# Nanobody variants against an RNase H type-1 domain-containing protein

Target, an RNase H type-1 domain-containing protein: MIRVNTDAAYNPKNKKAGLGIVITGPGFHEQIAIPLETSPNNHTAEFQALIYALNWLVDHDLTSQMVFVACDSKALTQVIHNEGSKNEAYQKYLESILALRENFQLITFDWVPESQNKGADNLAKQALRKAQKDT

Starting nanobody, numbered sequentially along the chain: QLQLVESGGGLVQPGGSLRLSCEASGFTSGINSMGWYRQAPGKQRELVAFIDKYGVTDYADSVKGRFTISRDNAKNTVYLQMNSLRPEDTAIYYCAADTIRRTYTEQYWGKGTPVTVSS

A model of the two together, with the target as the first chain:
Amino acid sequence: MIRVNTDAAYNPKNKKAGLGIVITGPGFHEQIAIPLETSPNNHTAEFQALIYALNWLVDHDLTSQMVFVACDSKALTQVIHNEGSKNEAYQKYLESILALRENFQLITFDWVPESQNKGADNLAKQALRKAQKDT
Amino acid sequence: QLQLVESGGGLVQPGGSLRLSCEASGFTSGINSMGWYRQAPGKQRELVAFIDKYGVTDYADSVKGRFTISRDNAKNTVYLQMNSLRPEDTAIYYCAADTIRRTYTEQYWGKGTPVTVSS
């Protein structure tokens, strides 16, 4: 069984973002912080954190286990559950998520309150600080 | 190990159009996004237009409706179509690319292409 937590941090003044990802499985615990020099908005950064996490699992051959994905964005989880969005940008990211989902034996996407996502939140804020510090 | 080469700048009259091109070569598979920045004399460099690897775009408010960014993935080339040009669009235009490598990112810049909008 694998648990994935994702979150993003975004500064609209400089359009920089940070992606935070925690992946926990049998015998491992991965903490990933990815600074983004530019993101259109906070919601697209949330999509990118999830896509990064799914690609990471595919690249590490971790798709045959049960995978539970948690994030604190209701908008993101609703778009995935509905398999559709009127927002053209969200639809492009959703298409990538749905394609990646095909690699998994069993994967679920669930909303959690922010208090249950603090590890990913802290990593996202750390990554955003890195993106802002070098510019 | 990523190189960016801009082209298409020049002198144009107000109301005119230009199309900038930026060709990427080298480690292009790591590109997460590309964009155009500009720097006018005495001003700080500013983001003009942005496109990520999923095709999602964004623009500075000052150019919305006049400029269009697009990407040809087969050629690793990004274009900036600049219409209804104004004197305040005069600047050096730089192409930039952001790459992601495992747990860090790097930003690469072209040399810039000058655009002058003048009567």

All structures and effects on binding described here are a computational model's predictions, not experimental observations.

## Design 1: Thr103→Glu

The starting nanobody served as the reference, the best design so far. Its Thr103, in CDR3, only grazed target Ala33, Ile34 and Pro35. Glutamate here was predicted to be harmless but no improvement, so the reference stayed. The backbone of Glu103 formed a hydrogen bond to target Lys130, while the backbone of binder Arg102 lost its bond to target Tyr52. Gain and loss may have cancelled.

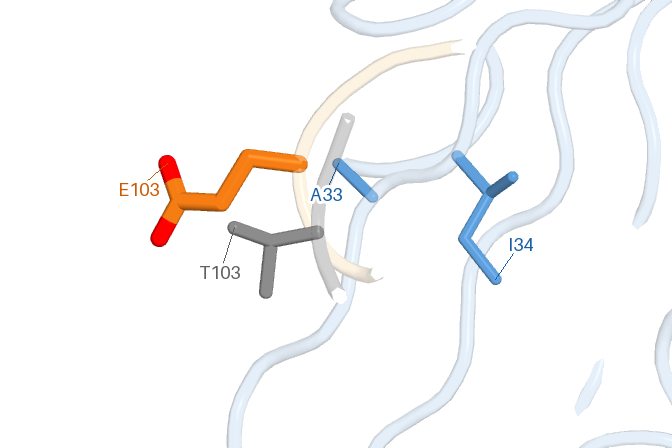
Thr103→Glu beside target Ala33 and Ile34, with the old side chain gray, the new one orange and target residues blue. Dashes in these pictures mark polar contacts in a single prediction; the text goes by what most predictions agree on, which may be fewer bonds.

## Design 2: Arg102→Tyr + Thr103→Val

In CDR3, Arg102 hydrogen-bonded through its backbone to target Tyr52, and Thr103 brushed the target strand around Ile34. Replacing both was predicted to be very harmful, and the changes were dropped. The nanobody could no longer be placed reliably on the target, and the damage could not be assigned to either change.

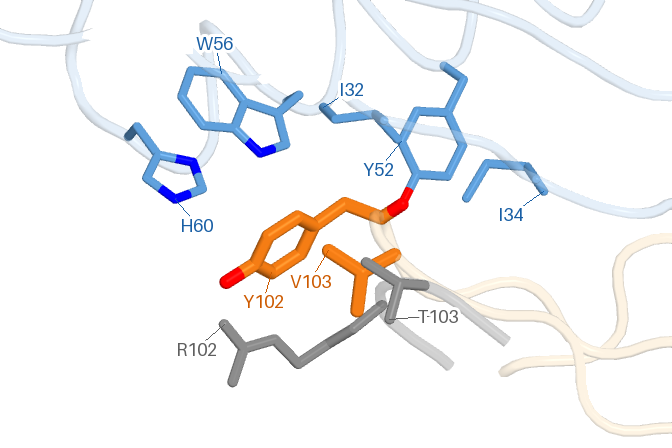
Arg102→Tyr + Thr103→Val near target Ile32, Ile34, Tyr52 and Trp56.

## Design 3: Phe50→Arg

Phe50 of CDR2 rested against Thr38 and Pro40 in a target loop. Arginine was predicted to be severely harmful and was not kept. No dependable binding mode emerged. A flat, nonpolar ring suits the surface of a proline, and a flexible, charged chain probably made a poor substitute.

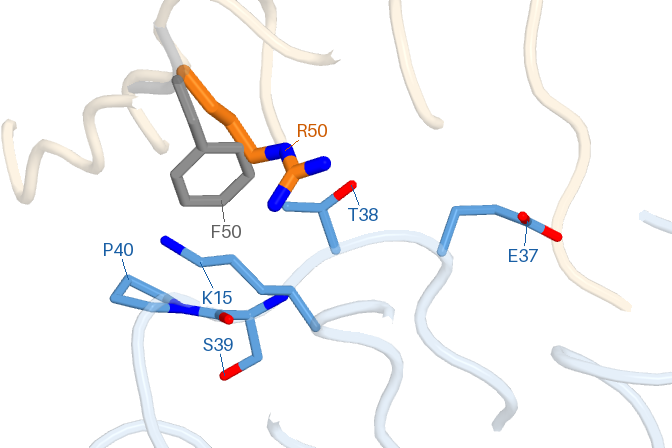
Phe50→Arg overlaid on the reference pose, with target Lys15, Thr38 and Pro40.

## Design 4: Asp52→Asn + Thr105→Ser

Asp52 of CDR2 lay against target Tyr93 and hydrogen-bonded to it, while Thr105 of CDR3 bonded to the backbone of target Pro35. Together the changes were predicted to be very harmful, and the reference stood. The complex was too uncertain to read. Both replacements were chemically conservative, and this design alone could not separate their effects.

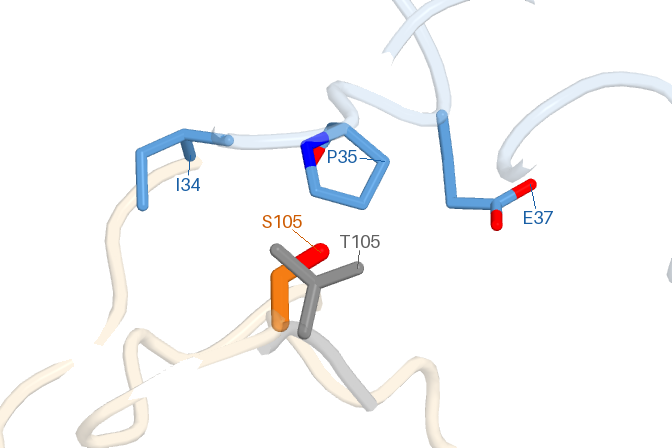
Thr105→Ser overlaid on the reference pose, with target Ile34, Pro35 and Glu37.

## Design 5: Tyr54→Lys

Tyr54 of CDR2 nestled against Ile51, Tyr93 and Ser96 on the target's helices. Lysine, predicted to be strongly harmful, was discarded. It left the binder's position unresolved. The likely cost was exchanging a broad aromatic face for a narrow, charged chain on a largely nonpolar patch.

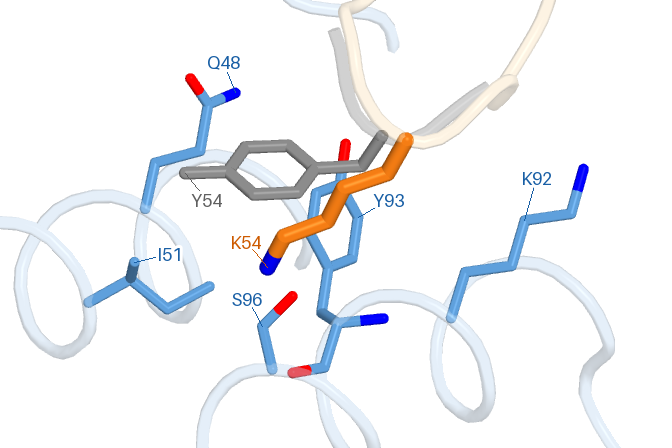
Tyr54→Lys overlaid on the reference pose, with target Ile51, Tyr93 and Ser96.

## Design 6: Glu106→Tyr

Glu106 of CDR3 made no consistent contact with the target. Tyrosine was predicted to be very harmful and was not adopted. There was no trustworthy model of the complex, and the contacts did not explain the loss. An indirect effect on the shape of CDR3 was one possibility.

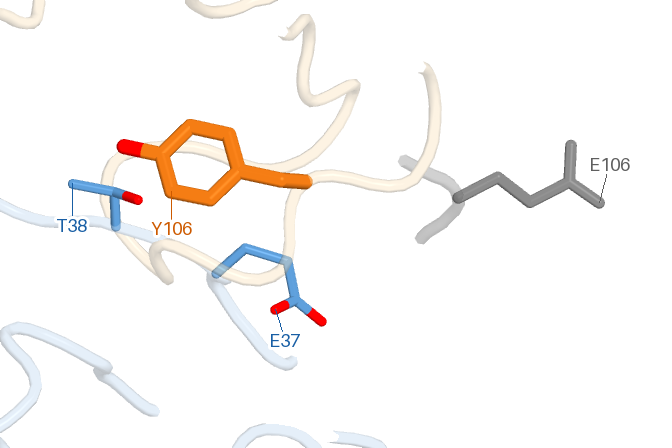
Glu106→Tyr overlaid on the reference pose, with target Glu37 and Thr38.

## Design 7: Asn32→Trp + Thr105→Met

Asn32 of CDR1 hydrogen-bonded to target Gln48, as binder Thr105 did to the backbone of target Pro35. The pair of changes was predicted to be severely harmful and was set aside. No clear binding geometry remained. Each put a larger, more hydrophobic group in place of a small polar one, so crowding or lost hydrogen bonding at either site could have been responsible.

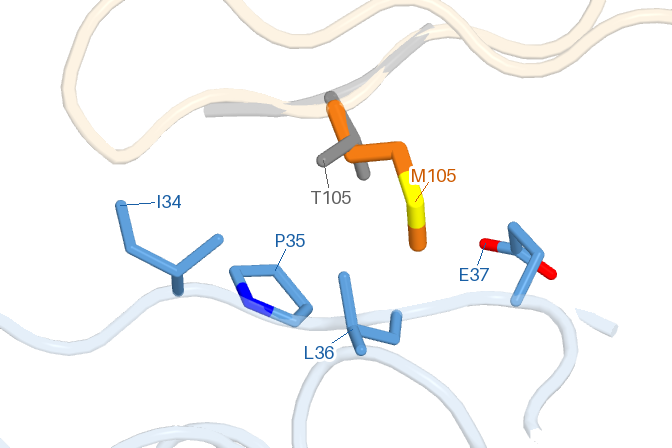
Thr105→Met overlaid on the reference pose, with target Pro35, Leu36 and Glu37.

## Design 8: Tyr54→Leu

Leucine replaced the binder ring that covered target Ile51, Tyr93 and Ser96. It was predicted to be harmful, though less so than lysine, and tyrosine stayed. The placement was again uncertain. Leucine may have preserved some nonpolar contact, but hydrophobicity alone apparently did not reproduce the tyrosine's fit.

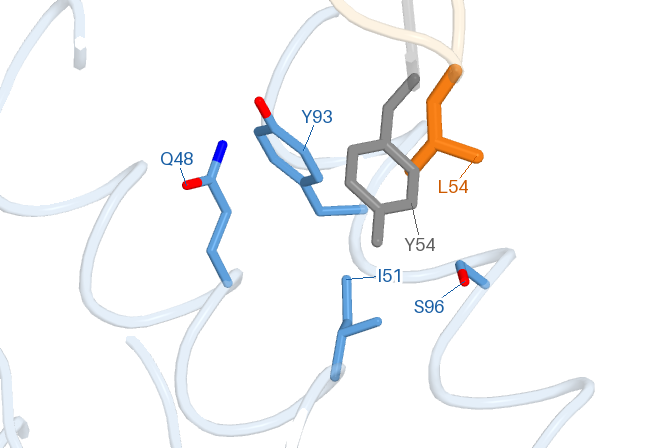
Tyr54→Leu among target Gln48, Ile51, Tyr93 and Ser96.

## Design 9: Asp52→Phe

Binder Asp52 touched target Tyr93 and shared a hydrogen bond with it. Phenylalanine was predicted to be very harmful and was dropped. The model settled on no reliable arrangement. Although aromatic rings can pair well, this one could not take over the hydrogen bond and may have been too large for the space.

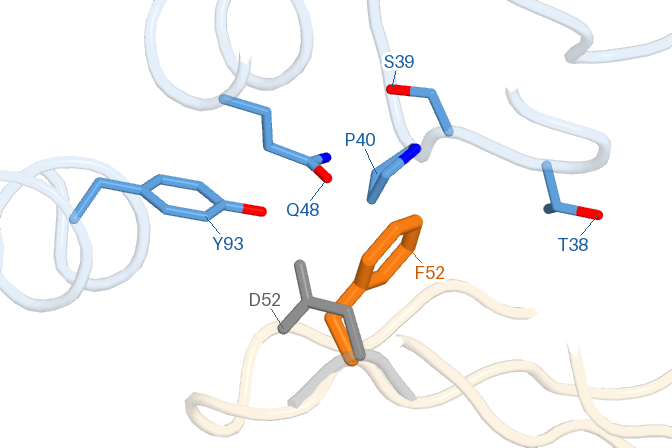
Asp52→Phe overlaid on the reference pose, with target Pro40, Gln48 and Tyr93.

## Design 10: Tyr54→Ile

Isoleucine took the place of binder Tyr54 against target Ile51, Tyr93 and Ser96. This was predicted to be strongly harmful, leaving the reference unchanged. New contacts could not be assigned with confidence. Taken with lysine and leucine, the result suggested that the patch favored tyrosine's reach and flat ring.

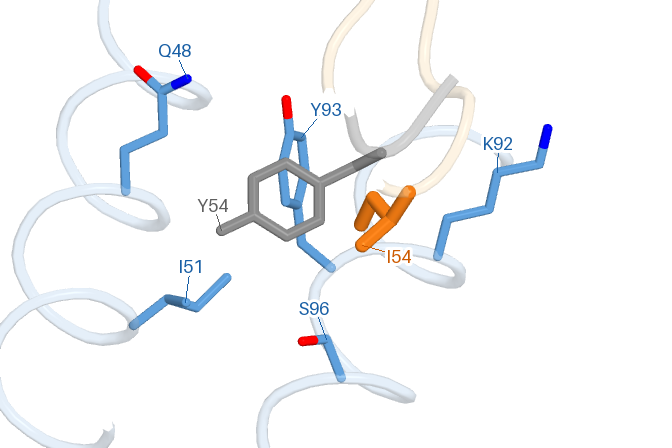
Tyr54→Ile among target Ile51, Lys92, Tyr93 and Ser96.

## Design 11: Asp98→Glu

Asp98 of CDR3 sat against target Glu37. Lengthening it to glutamate was predicted to be very harmful, and aspartate was retained. The variant had no well-defined pose. Since the charge was the same, geometry was the likelier cause: the added methylene may have pushed the carboxylate into the target loop or toward its acidic side chain.

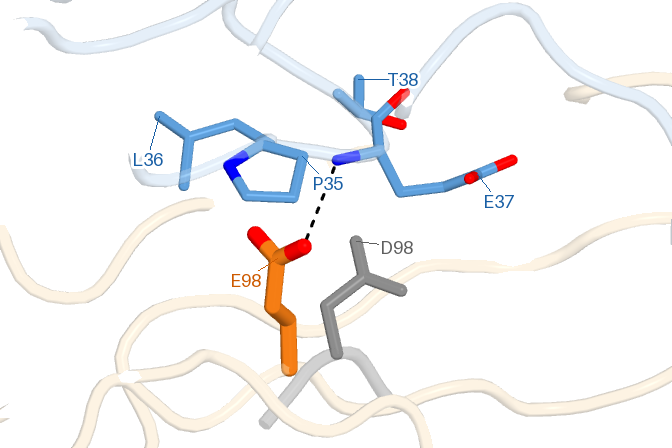
Asp98→Glu beside target Pro35, Leu36, Glu37 and Thr38.

## Design 12: Thr105→Ser

Binder Thr105, hydrogen-bonded to the backbone of target Pro35, was now changed alone. Serine was predicted to be helpful, and this design became the reference.

Ser105 lay against target Pro35 and Glu37 and hydrogen-bonded to the latter. Binder Asp98 and Gln107 gained hydrogen bonds to target Thr38, and the backbone of binder Thr103 bonded to target Lys130, although binder Asp58 lost its salt bridge with target Lys15. Removing a methyl group may have let CDR3 settle more closely. The result also implicated Asp52→Asn in the harm predicted for design 4.

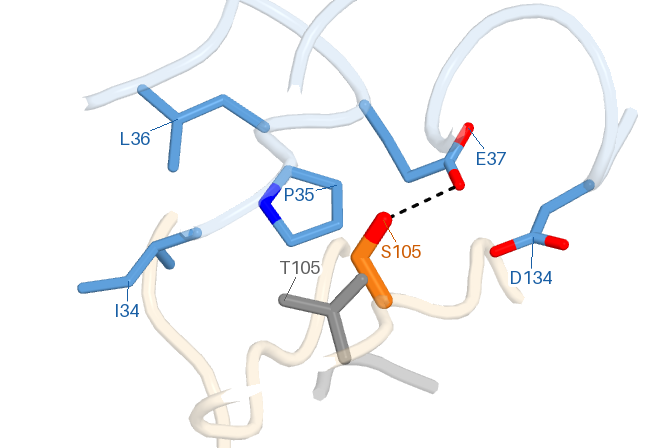
Thr105→Ser beside target Ile34, Pro35, Leu36 and Glu37.

## Design 13: Ser105→Tyr

The binder's new Ser105 contacted target Pro35 and Glu37. Tyrosine, predicted to be severely harmful, was not carried forward. The nanobody could not be positioned with any certainty. Tyrosine kept a hydroxyl but held it at the end of a bulky ring, for which there was probably no room.

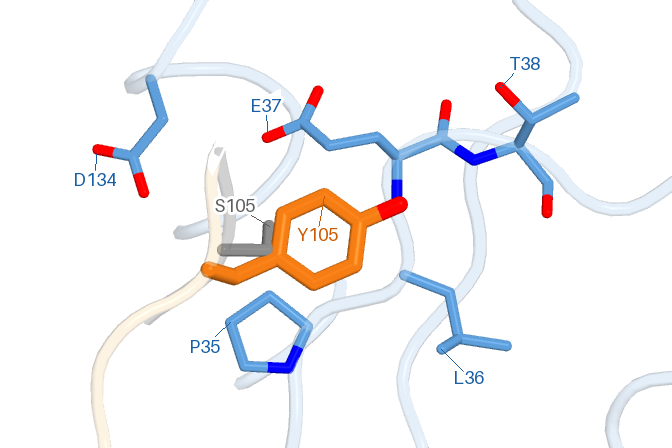
Ser105→Tyr overlaid on the reference pose, with target Pro35, Glu37 and Asp134.

## Design 14: Asn32→Ser + Phe50→Gln

Binder Asn32 hydrogen-bonded to target Gln48, and binder Phe50 covered target Thr38 and Pro40. The combination was predicted to be very harmful and was discarded. It gave no credible complex. Loss of the ring at position 50 would fit design 3, but the serine may also have contributed.

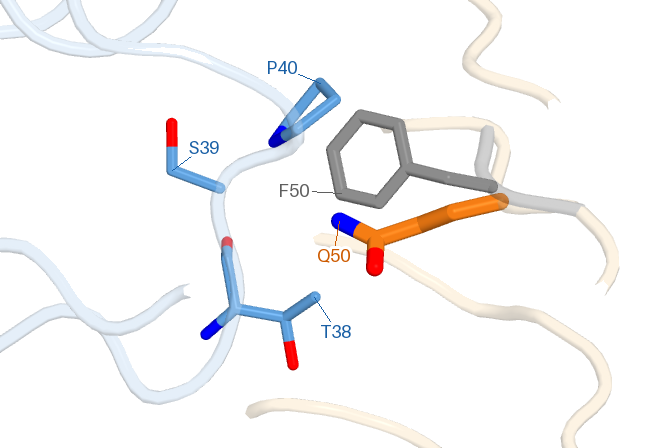
Phe50→Gln overlaid on the reference pose, with target Thr38, Ser39 and Pro40.

## Design 15: Thr103→Glu + Tyr104→Glu

In CDR3, the backbone of Thr103 bonded to target Lys130, while Tyr104 only skimmed target Pro35. The two glutamates were predicted to be very helpful, and they joined Ser105 in a new reference.

Glu103 leaned on target Ile32 and Ile34, presumably through its methylene groups, and Glu104 formed a salt bridge with target Lys130. Trading a marginal contact for a charge pair plausibly helped. Thr103→Glu alone had been neutral, but that was before Ser105 was present, and Tyr104→Glu was never tested alone, so the credit belonged to the pair.

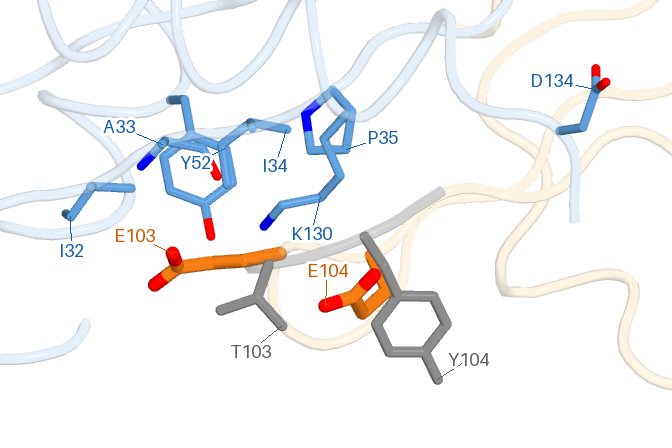
Thr103→Glu + Tyr104→Glu near target Ile32, Ile34, Pro35 and Lys130.

## Design 16: Asn32→Glu

Asn32 of CDR1 still held its hydrogen bond to target Gln48. Glutamate was predicted to be helpful and was added to the reference.

Glu32 scarcely reached Gln48, and the nanobody shifted on the target. In the binder's framework, Tyr37 gained a hydrogen bond to the backbone of target Glu37, and both Tyr37 and Leu47 came to rest on target Thr38. Binder Asp98 lost a hydrogen bond to that threonine, binder Glu103 left target Ile34, and the salt bridge from binder Glu104 to target Lys130 opened. The local contact did not explain the gain, which may have come from the closer fit of the framework.

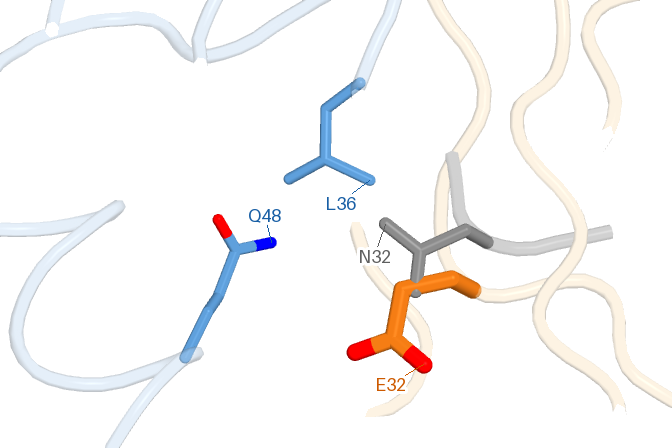
Asn32→Glu near target Leu36 and Gln48.

## Design 17: Tyr54→Ala + Val56→Tyr

In CDR2, Tyr54 met target Ile51, Tyr93 and Ser96, and Val56 met target Ala89, Lys92 and Tyr93. Changing both was predicted to be strongly harmful, so the reference held. No convincing binding mode was found. A ring at position 56 apparently could not replace the one removed from 54, and may have added crowding of its own.

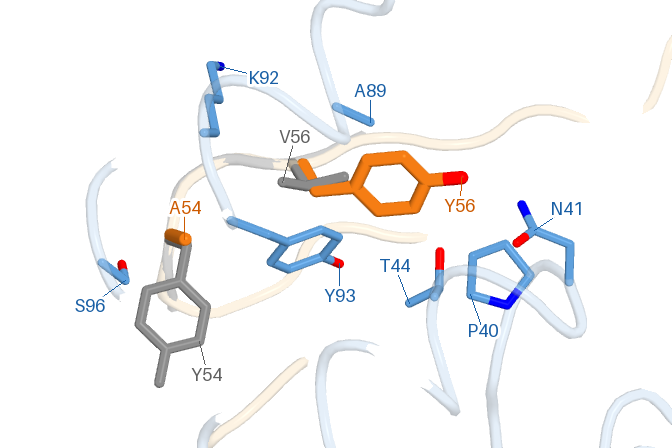
Tyr54→Ala + Val56→Tyr overlaid on the reference pose, with target Ala89, Lys92, Tyr93 and Ser96.

## Design 18: Ile100→Leu + Ser105→Arg

In CDR3, Ile100 pressed against target Ile34 and Tyr52, while Ser105 now touched target Pro35 and bonded to its backbone. These changes were predicted to be very harmful and were not kept. The interface could not be modelled reliably. Arginine's bulk was a plausible cause, as with tyrosine at 105, but leucine's different branching could not be ruled out.

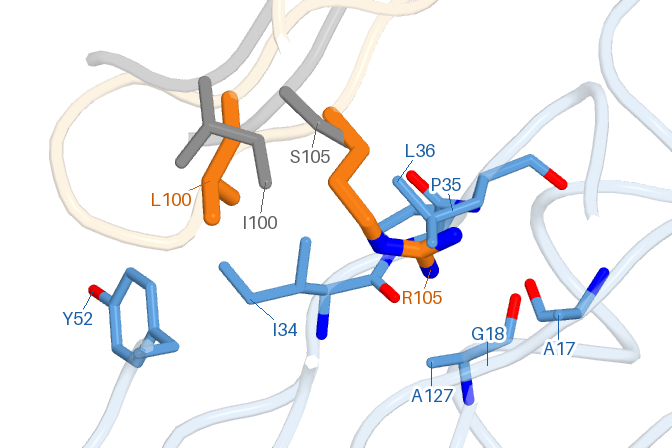
Ile100→Leu + Ser105→Arg overlaid on the reference pose, with target Ile34, Pro35 and Tyr52.

## The final design and what the predictions favor

Design 16 was the best overall and was predicted to be far better than the start, with a confidently modelled interface. It carried Asn32→Glu + Thr103→Glu + Tyr104→Glu + Thr105→Ser.

Final nanobody: QLQLVESGGGLVQPGGSLRLSCEASGFTSGIESMGWYRQAPGKQRELVAFIDKYGVTDYADSVKGRFTISRDNAKNTVYLQMNSLRPEDTAIYYCAADTIRREESEQYWGKGTPVTVSS

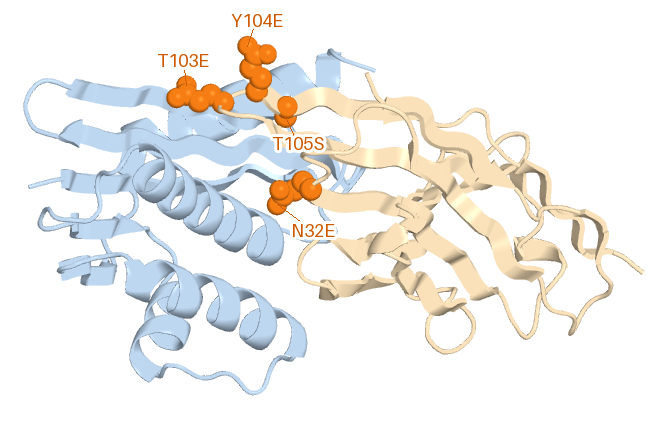
The final complex, with the target pale blue, the binder pale orange and side chains that differ from the start as orange spheres.

Against the target's helices, the predictions favor keeping CDR2 intact: an aromatic Tyr54 on target Ile51, Tyr93 and Ser96, a short acidic Asp52 bonded to target Tyr93, and Gly55 and Val56 beside target Lys92. The target loop from Glu37 to Asn41 is best met by the binder's Phe50 ring and short Asp98, supported by Asp58, Gln107 and framework Tyr37, Leu47 and Trp109.

Along the target strand from Ile32 to Leu36, the favored binder keeps nonpolar Ile100 and has a small hydroxyl side chain at 105, preferably serine. Glutamates are favored at binder positions 103 and 104 together and at 32, although the final model had no salt bridge from them and placed Glu103, hydrogen-bonded to target Trp56, near the like charge of target Glu30.

The predictions argue against giving up the binder's rings at 50 and 54, replacing Asp52, lengthening Asp98 or adding bulk at 105. They also caution against treating a residue as free to vary simply because, like binder Glu106, it makes no lasting contact with the target.